# Reading a Nanobody Interface, One Mutation at a Time

The binder in this walk-through covers a patch of its target where exposed tryptophan, leucine and tyrosine side chains sit beside polar serines. A surface like this offers greasy and aromatic groups to pack against, with hydrogen-bonding partners close by. The target is a secreted protein, and the sequence shown may be only one domain of it. The binder is a nanobody, a single antibody domain that makes contact mainly through three loops, CDR1, CDR2 and CDR3.

Target sequence: MVRLRSALLALLTAAACVALPGSWASASPGDTATMCSSSLTPSGWVDVQWWNSWACGTTFNPNMKKIQQVSGMPIGSTVNACASTLPPAGWVQVNRFYSGACQYSAVPSHDPNTWTIKRVS
Starting nanobody: QVQLVESGGGLVQPGGSLRLSCAASRSLSSVHLLGWYRQAPGKERESVASHHRGGTPGYADSVKGRFTISRDNAKNTVYLQMNSLKPEDTAVYYCTTLGFGGNDYSWGQGTQVTVSS

Computed backbone of the complex, before any changes:
Amino acid sequence: MVRLRSALLALLTAAACVALPGSWASASPGDTATMCSSSLTPSGWVDVQWWNSWACGTTFNPNMKKIQQVSGMPIGSTVNACASTLPPAGWVQVNRFYSGACQYSAVPSHDPNTWTIKRVS
Amino acid sequence: QVQLVESGGGLVQPGGSLRLSCAASRSLSSVHLLGWYRQAPGKERESVASHHRGGTPGYADSVKGRFTISRDNAKNTVYLQMNSLKPEDTAVYYCTTLGFGGNDYSWGQGTQVTVSS
């Protein structure tokens, strides 16, 4: 039930091909998906992890990302998101830090690369 | 805080090309993500292209194959080459930095692109 409608597959198919719009609209807040970085993160989702995957090509650069739907989360919700996407409308940055999960740059760095975002409207 | 100034917008016929520039007030080498966003009248702001540090550029599906993001670190400038323009590309285009160096993110004032026949 919930697993089939996980935005994981629907959003990846939106990046690669047109899936049924209604199946994406039924994704639940907090659902996660993976996708190649060659496509932009869908509206209402944020990046939460990056890595390198051969499924996204033969480069050594980070090229795969895990995304999480934050659309529909209650006001006051917080998520730690990689600084590889803007916070969605209604969300603001309230903290920032370094996380090994958010290594979206091919250049090694310990600069802050993650922010806590909070829904305020 | 990074100051961003967009330029290169204008009026162009369908099928035409424009090159947008975004000049930054400080070094872009420390910024982890550069992006282009656009907002058409009455519509929500949408992401168009992004380029994370040392990585591969990403594009919205509606512009893949037509738009190319690039950067020139020596000039602290980000570019958006827009080819095969369509009326649907009409919008104010904004450059943004997403990253760290003491700042959350910054927006420029935007540059108008109008594609009309």
């Amino acid at each position: 039930m919930v697993r089939l409608r996980s935005a994981l597959l629907a959003l990846l198919t939106a990046a690669a091909c047109v899936a049924l719009p209604g199946s994406w609209a039924s994704a639940s807040p907090g659902d996660t998906a993976t996708m190649c970085s060659s496509s932009l993160t869908p509206s209402g989702w944020v990046d939460v992890q990056w890595w390198n995957s051969w499924a996204c090509g033969t480069t050594f650069n980070p090229n795969m990302k895990k995304i999480q739907q934050v659309s529909g989360m209650p006001i006051g919700s917080t998520v730690n998101a990689c600084a590889s996407t803007l916070p969605p409308a209604g969300w603001v940055q309230v903290n920032r830090f370094y996380s090994g999960a958010c290594q979206y740059s091919a250049v090694p760095s310990h600069d802050p690369n993650t922010w806590t975002i909070k829904r305020v409207s | 805080q990074v100051q961003l100034v967009e330029s290169g917008g204008g009026l162009v016929q369908p099928g035409g090309s424009l090159r947008l520039s975004c000049a930054a007030s400080r070094s872009l080498s420390s910024v982890h993500l550069l992006g282009w966003y656009r907002q058409a009248p009455g519509k929500e702001r949408e992401s168009v292209a992004s380029h994370h540090r040392g990585g591969t550029p990403g594009y919205a599906d509606s512009v893949k194959g037509r738009f190319t993001i690039s950067r020139d670190n020596a000039k602290n400038t980000v570019y958006l080459q827009m080819n095969s323009l369509k009326p649907e590309d009409t919008a104010v285009y904004y450059c943004t930095t997403l990253g760290f160096g003491g700042n959350d993110y910054s927006w420029g004032q935007g540059t108008q692109v109008t594609v009309s026949s």

Residues are numbered sequentially along each chain, not by an antibody scheme. Structures and outcomes alike were computed; nothing here was measured in the laboratory.

In the starting model, H32 (CDR1) packed on target Y104, and H52 (CDR2) packed on target W50 and Y104. From CDR3, L98, F100 and Y105 all packed on target W115. L98 and Y105 also reached target L86, as did the framework residue Y37. K64, another framework residue, hydrogen-bonded to target S39.

Each round below changed the running best, and a variant replaced it only if it was predicted to be better.

## Round 1: R53Q

R53 sits in CDR2, where its backbone hydrogen-bonded to target S105. The mutation R53Q swapped a long, positively charged side chain for a shorter, neutral one. Computed binding stayed about level, so the starting design remained the running best. Q53 only grazed target A106 and V107. Nearby, H32 gained packing on target S105 while H52 lost its packing on target Y104, and these small shifts may have offset each other.

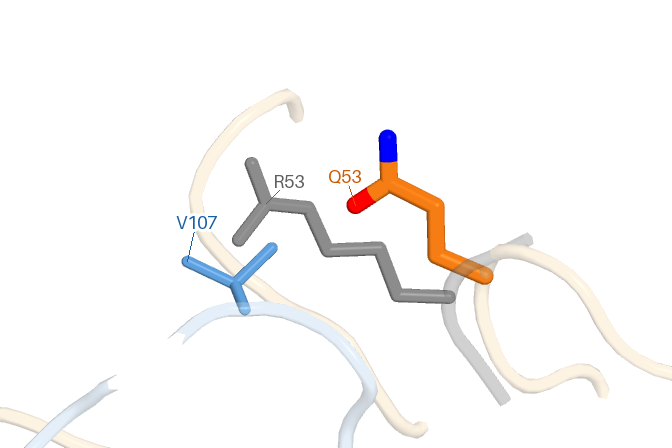
Close-up of R53Q, with the old binder laid onto the new pose: old side chain gray, new one orange, and target residue V107 blue. Each close-up shows one of several predicted models, with close polar atoms joined by dashes; some don't hold up in repeat predictions, and the text doesn't count them.

## Round 2: N103G and D104Y

Two neighbors in CDR3 changed together. N103 had no steady contact with the target, and D104 made only slight contact with target Q93. Predicted affinity was essentially unchanged, and the pair was not carried forward. The backbone of G103 now hydrogen-bonded to Q93, while Y104 of the binder found no steady partner. One modest contact had replaced another, which may be why the score hardly moved.

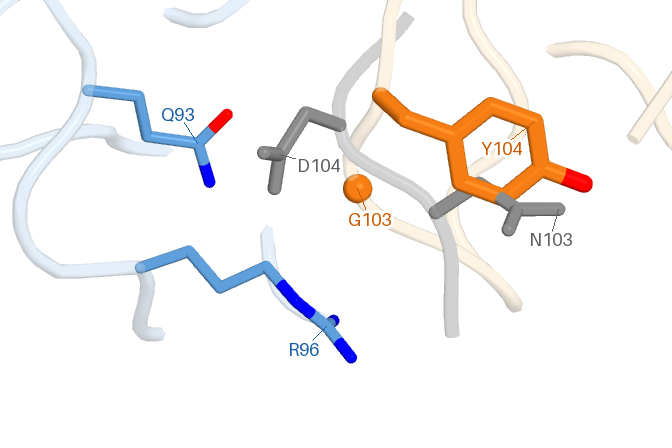
Close-up of N103G and D104Y, with target residues Q93 and R96.

## Round 3: H52E

H52, in CDR2, packed on target W50 and Y104. The mutation H52E put a negatively charged, non-aromatic side chain there. It was predicted to impair binding, and H52 was retained. The model gave no reliable placement for E52, so its contacts cannot be read. A likely reason is the loss of histidine's ring, which suits packing against aromatic neighbors.

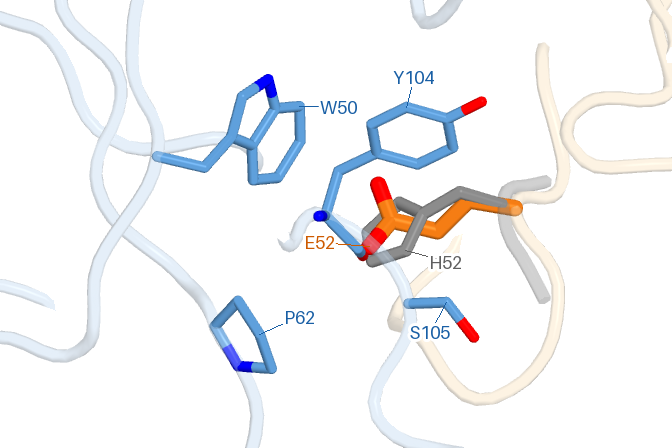
Close-up of H52E, with the variant laid onto the earlier design's pose and target residues W50, P62, Y104 and S105.

## Round 4: G55Y and L98Q

G55, in CDR2, lightly touched target N61, while L98, in CDR3, packed on target L86 and W115. G55Y added a large aromatic side chain, and L98Q exchanged a greasy one for a polar one. By the score the double mutant was inferior, and the running best stood. Neither new residue was placed with confidence. Glutamine's polarity may suit L86 and W115 poorly, but this round could not separate that from the added bulk of Y55.

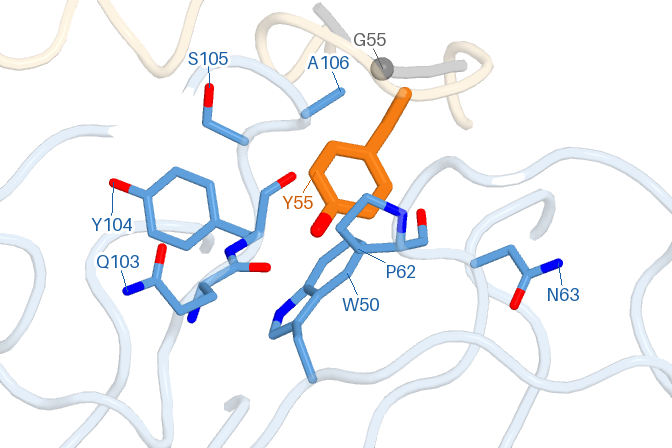
Close-up of G55Y, with the variant laid onto the earlier design's pose and target residues W50, P62, N63, Q103, Y104, S105 and A106.

## Round 5: F100Q

F100, in CDR3, packed on target R96, P112 and W115. F100Q replaced its aromatic ring with a polar amide. The variant was expected to bind about as well as its parent, so F100 stayed. Q100 held no steady contact, yet H32 gained both a hydrogen bond to and packing on target S105. That gain may have compensated, though the contacts alone do not settle why losing so much packing cost so little.

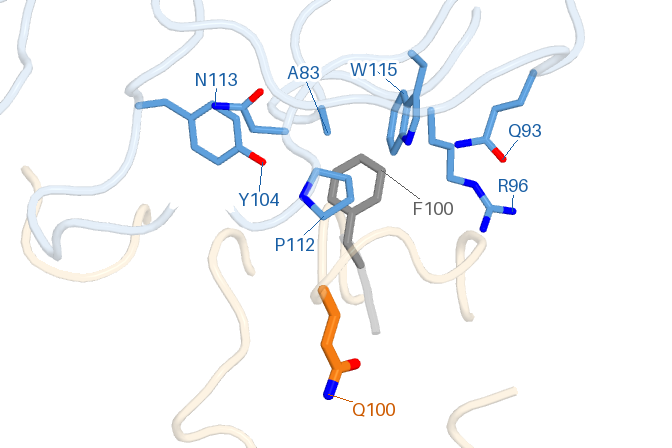
Close-up of F100Q, with target residues A83, Q93, R96, Y104, P112, N113 and W115.

## Round 6: P57I

P57, in CDR2, lightly touched target S38. P57I replaced a rigid ring with a flexible, greasy side chain. Computed binding went up, and I57 entered the running best. Its own contacts remained slight, now with target S37 and S38. More changed around it: T56 packed on target W50, D61 hydrogen-bonded to target S39, and L98 reached target A83. The benefit may therefore have come mostly through neighboring residues.

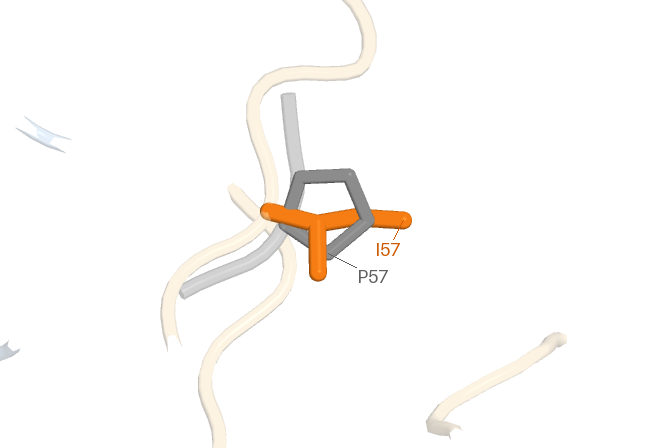
Close-up of P57I, with no target residue close enough to be drawn.

## Round 7: L98Q

Here L98Q was tested alone. In the running best, L98 packed on target A83, L86 and W115. Computed binding went down, and leucine was kept. Q98 still packed on L86 but lost A83 and W115, and D104 of the binder also let go of W115. The likely reason is that a polar amide is a poor match for this largely nonpolar spot.

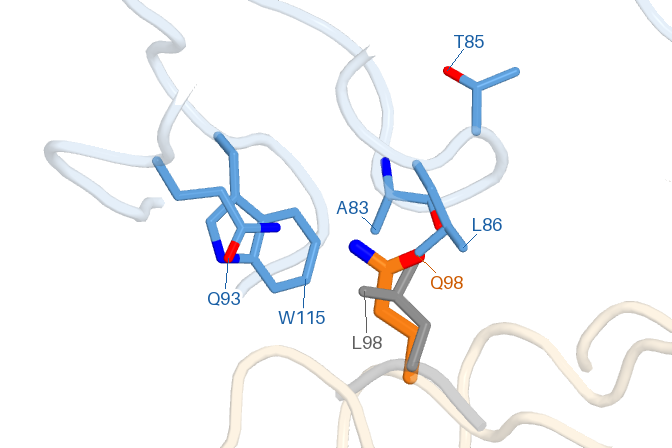
Close-up of L98Q, with target residues A83, T85, L86, Q93 and W115.

## Round 8: G54L and Y59K

Both mutations fell in CDR2, at residues that held the target through their backbones: G54 hydrogen-bonded to target N61, and Y59 to the backbone of target S38. The pair was expected to be a much weaker binder and was dropped. No dependable pose emerged for either new residue. Added bulk at 54 or a charge in place of the aromatic ring at 59 could have disturbed the loop, but the two effects cannot be separated.

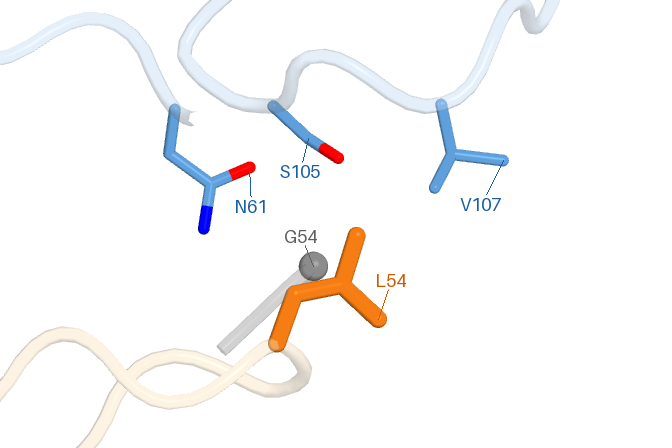
Close-up of G54L, with target residues N61, S105 and V107.

## Round 9: H32F

H32, in CDR1, packed on target A83, Y104 and N113. Its side chain also hydrogen-bonded to Y104 and to the backbone of target P112. H32F kept an aromatic ring but removed the ring nitrogens. Predicted affinity fell sharply, and H32 stayed. F32 could not be placed confidently. Phenylalanine can pack but cannot form side-chain hydrogen bonds, which probably accounts for at least part of the loss.

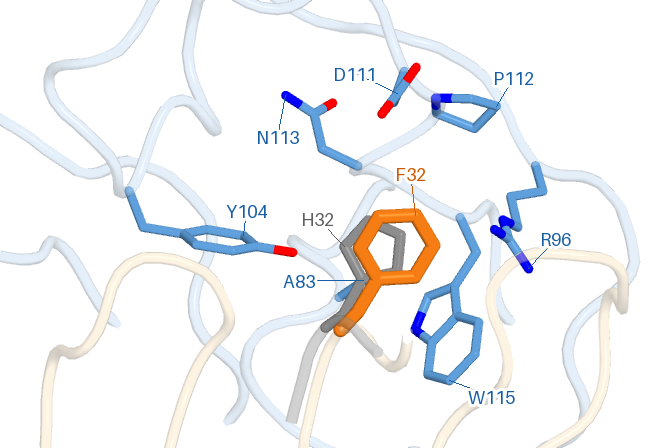
Close-up of H32F, with target residues A83, R96, Y104, D111, P112, N113 and W115.

## Round 10: G54R and L98N

G54's backbone still hydrogen-bonded to target N61, and L98 packed on target A83, L86 and W115. This round introduced arginine at 54 and asparagine at 98. Together they were predicted to impair binding, so neither was adopted. R54 packed on target S105 and V107, but the bond to N61 was gone. N98 hydrogen-bonded to Q93 and to the backbones of A83 and T85, yet packed only on L86. The new hydrogen bonds may not have repaid the lost greasy packing, though R54 could share the blame.

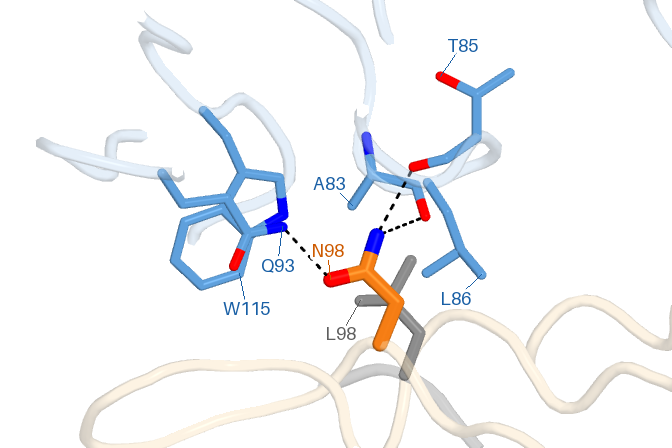
Close-up of L98N, with target residues A83, T85, L86, Q93 and W115.

## Round 11: G58A

G58, in CDR2, lightly touched target S37, S38 and L40. G58A added a single methyl group. The variant was superior by the score and became the running best. A58 now packed on target S38, S39 and L40. Some contacts disappeared, including hydrogen bonds from D61 to S39 and from K64 to the backbone of S38. The small methyl probably filled space against the serine loop well enough to outweigh them.

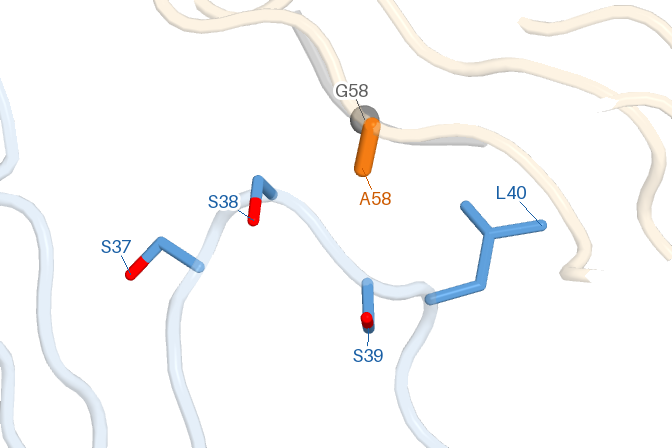
Close-up of G58A, with target residues S37, S38, S39 and L40.

## Round 12: R53M and L98A

By now R53 formed a salt bridge with target D111, and L98 packed on target A83, L86 and W115. R53M removed the charge, while L98A trimmed the leucine to a small nonpolar side chain. Predicted affinity rose, and both mutations were carried forward. M53 only brushed target Y104 and S105, and A98 packed on W115 alone. D104 of the binder, however, gained a salt bridge with target R96 and a hydrogen bond to target Q93. That opposite-charge pairing may explain the gain, but the share of each mutation is unknown.

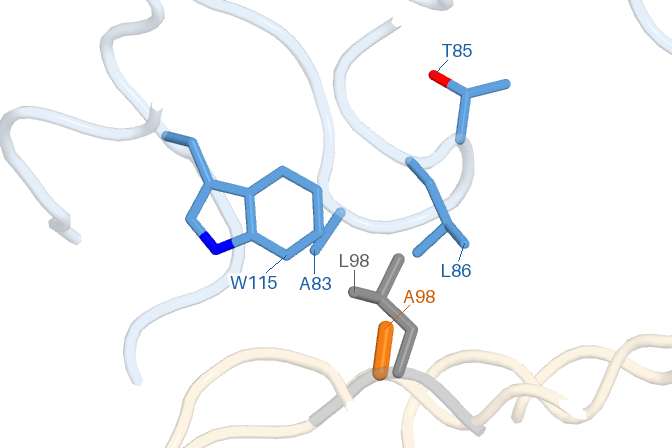
Close-up of L98A, with target residues A83, T85, L86 and W115.

## Round 13: M53S

M53 made only light contact with target Y104 and S105. M53S substituted a small polar side chain. Computed binding held roughly steady, and M53 remained. S53 touched the same two residues just as lightly, so little direct contact was at stake. F100 did lose packing on target A83, R96 and N113, a change the score did not reflect.

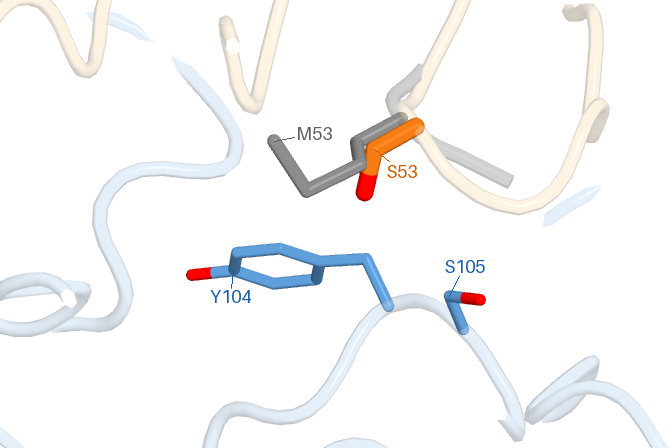
Close-up of M53S, with target residues Y104 and S105.

## Round 14: S50D and I57A

S50 and I57, both in CDR2, lightly touched target L40 and S38 respectively. S50D introduced a negative charge, and I57A shortened the greasy side chain. The double mutant was expected to be a weaker binder, and the running best was unchanged. D50 packed on L40, while A57 still only skimmed S38. T96 lost target L86, and D104 lost its hydrogen bond to target Q93. A charge against leucine is one plausible problem, but I57A may have contributed.

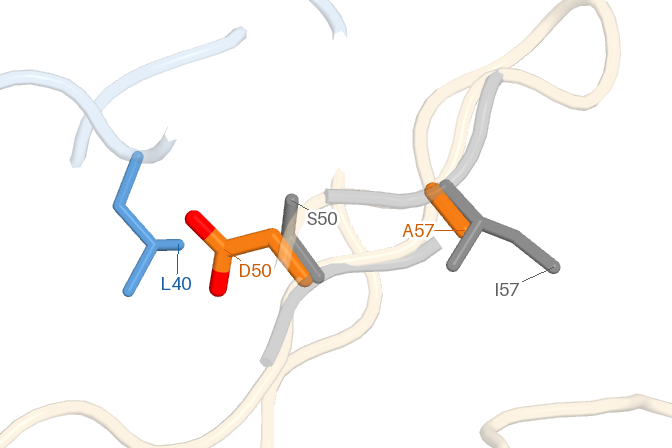
Close-up of S50D and I57A, with target residue L40.

## Round 15: S50P and F100Y

S50 still lightly touched target L40, and F100 packed on target A83, R96, P112, N113 and W115. S50P brought in a rigid residue, and F100Y added a hydroxyl to the ring. Computed binding dropped steeply, and both were set aside. With neither residue confidently placed, the contacts offer no explanation. Proline's rigidity may have strained the loop, but tyrosine's part remains open.

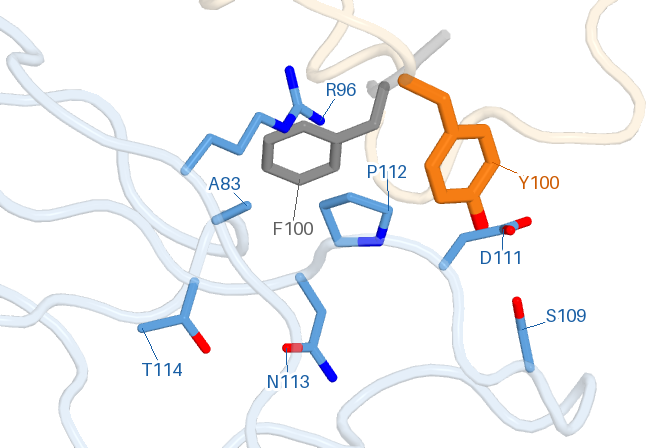
Close-up of F100Y, with target residues A83, R96, S109, D111, P112, N113 and T114.

## Round 16: L33I

L33, in CDR1, packed on target L86. L33I kept the size and greasiness but moved the branch point closer to the backbone. Even so, it was predicted to impair binding severely, and leucine was retained. The whole pose shifted: I33 packed on target S84 instead, T56 lost target W50, and F100 lost target A83. The changed side-chain shape probably fitted poorly beside L86.

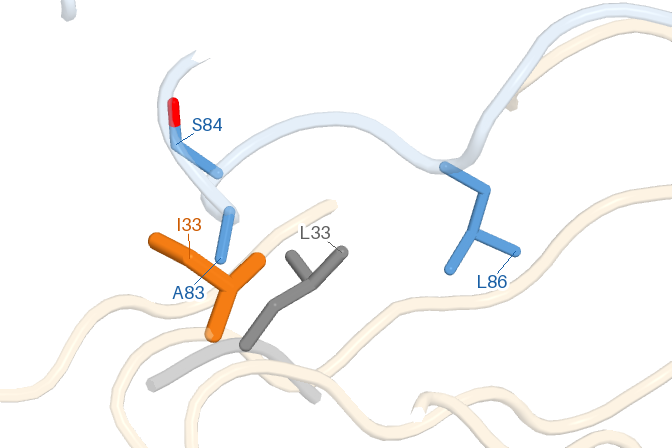
Close-up of L33I, with target residues A83, S84 and L86.

## Round 17: Y105L

Y105, in CDR3, packed on target L86, P87 and W115. Y105L removed the aromatic ring but kept a greasy side chain. The variant was inferior by the score, and Y105 stayed. L105 held on to L86 alone. K64 gained a hydrogen bond to target S39, but F100 lost W115 and D104 lost its hydrogen bond to Q93. The smaller, non-aromatic side chain probably covered too little of this surface.

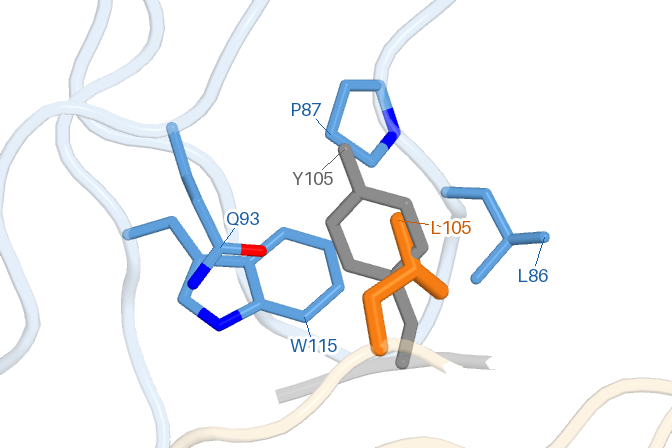
Close-up of Y105L, with target residues L86, P87, Q93 and W115.

## Round 18: S50A and M53R

S50 lightly touched target L40, and M53 lightly touched target Y104 and S105. S50A removed a hydroxyl, and M53R returned the starting design's arginine. The pair was predicted to improve binding and became the running best. A50 still only grazed L40, whereas R53 packed on Y104 and formed a salt bridge with target D111. H32 also regained its hydrogen bond to Y104. Opposite charges at R53 and D111 offer a likely reason, though S50A may have helped.

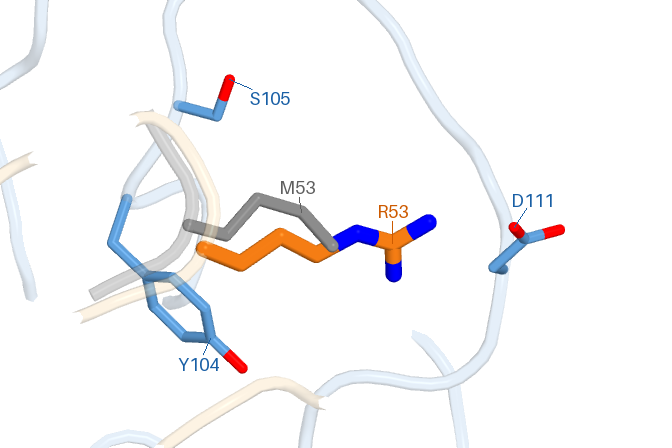
Close-up of M53R, with target residues Y104, S105 and D111.

## The best design and what this target wants

The design from the last round was the overall best, predicted to bind far more strongly than the start. It differs by S50A, P57I, G58A and L98A, with arginine again at position 53.

Final nanobody: QVQLVESGGGLVQPGGSLRLSCAASRSLSSVHLLGWYRQAPGKERESVAAHHRGGTIAYADSVKGRFTISRDNAKNTVYLQMNSLKPEDTAVYYCTTAGFGGNDYSWGQGTQVTVSS

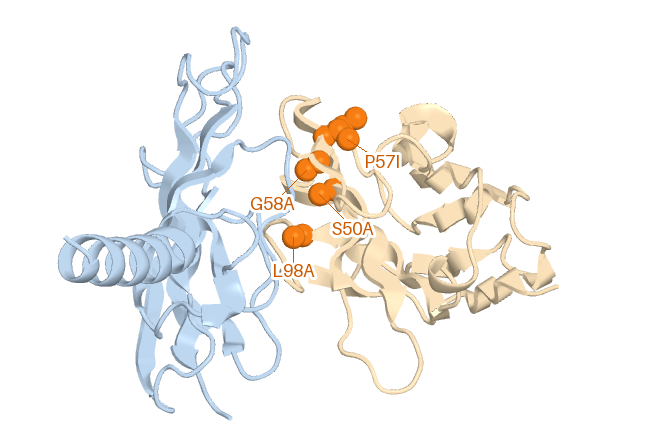
The whole final complex, with the target pale blue, the binder pale orange, and the side chains that differ from the start shown as orange spheres.

The predictions favor a greasy, well-shaped contact around target L86 and W115. Leucine at 33 and tyrosine at 105 each outscored the single replacement tried. At 98, glutamine was unfavorable by itself and asparagine appeared in a losing pair, while alanine arrived in a winning one; a nonpolar side chain is the safer choice. F100 makes broad contact in the final model, yet glutamine there cost nothing in the starting design, so its importance is unsettled.

Near target Y104 and P112, position 32 favors histidine, which can both pack and hydrogen-bond. Position 52 favors histidine over glutamate. Position 53 is permissive: arginine can pair with D111, but other side chains also scored well.

Against the serine loop and L40, isoleucine at 57 and alanine at 58 each helped on their own. Position 50 seems to prefer something small and uncharged, although every test there came with a second mutation. The same doubt covers bulky replacements at 54 and 55 and lysine at 59, all best treated with caution. Overall, the predictions favor preserving the packed nonpolar core, placing charge only where an opposite charge waits, and avoiding changes that may disturb the CDR2 loop.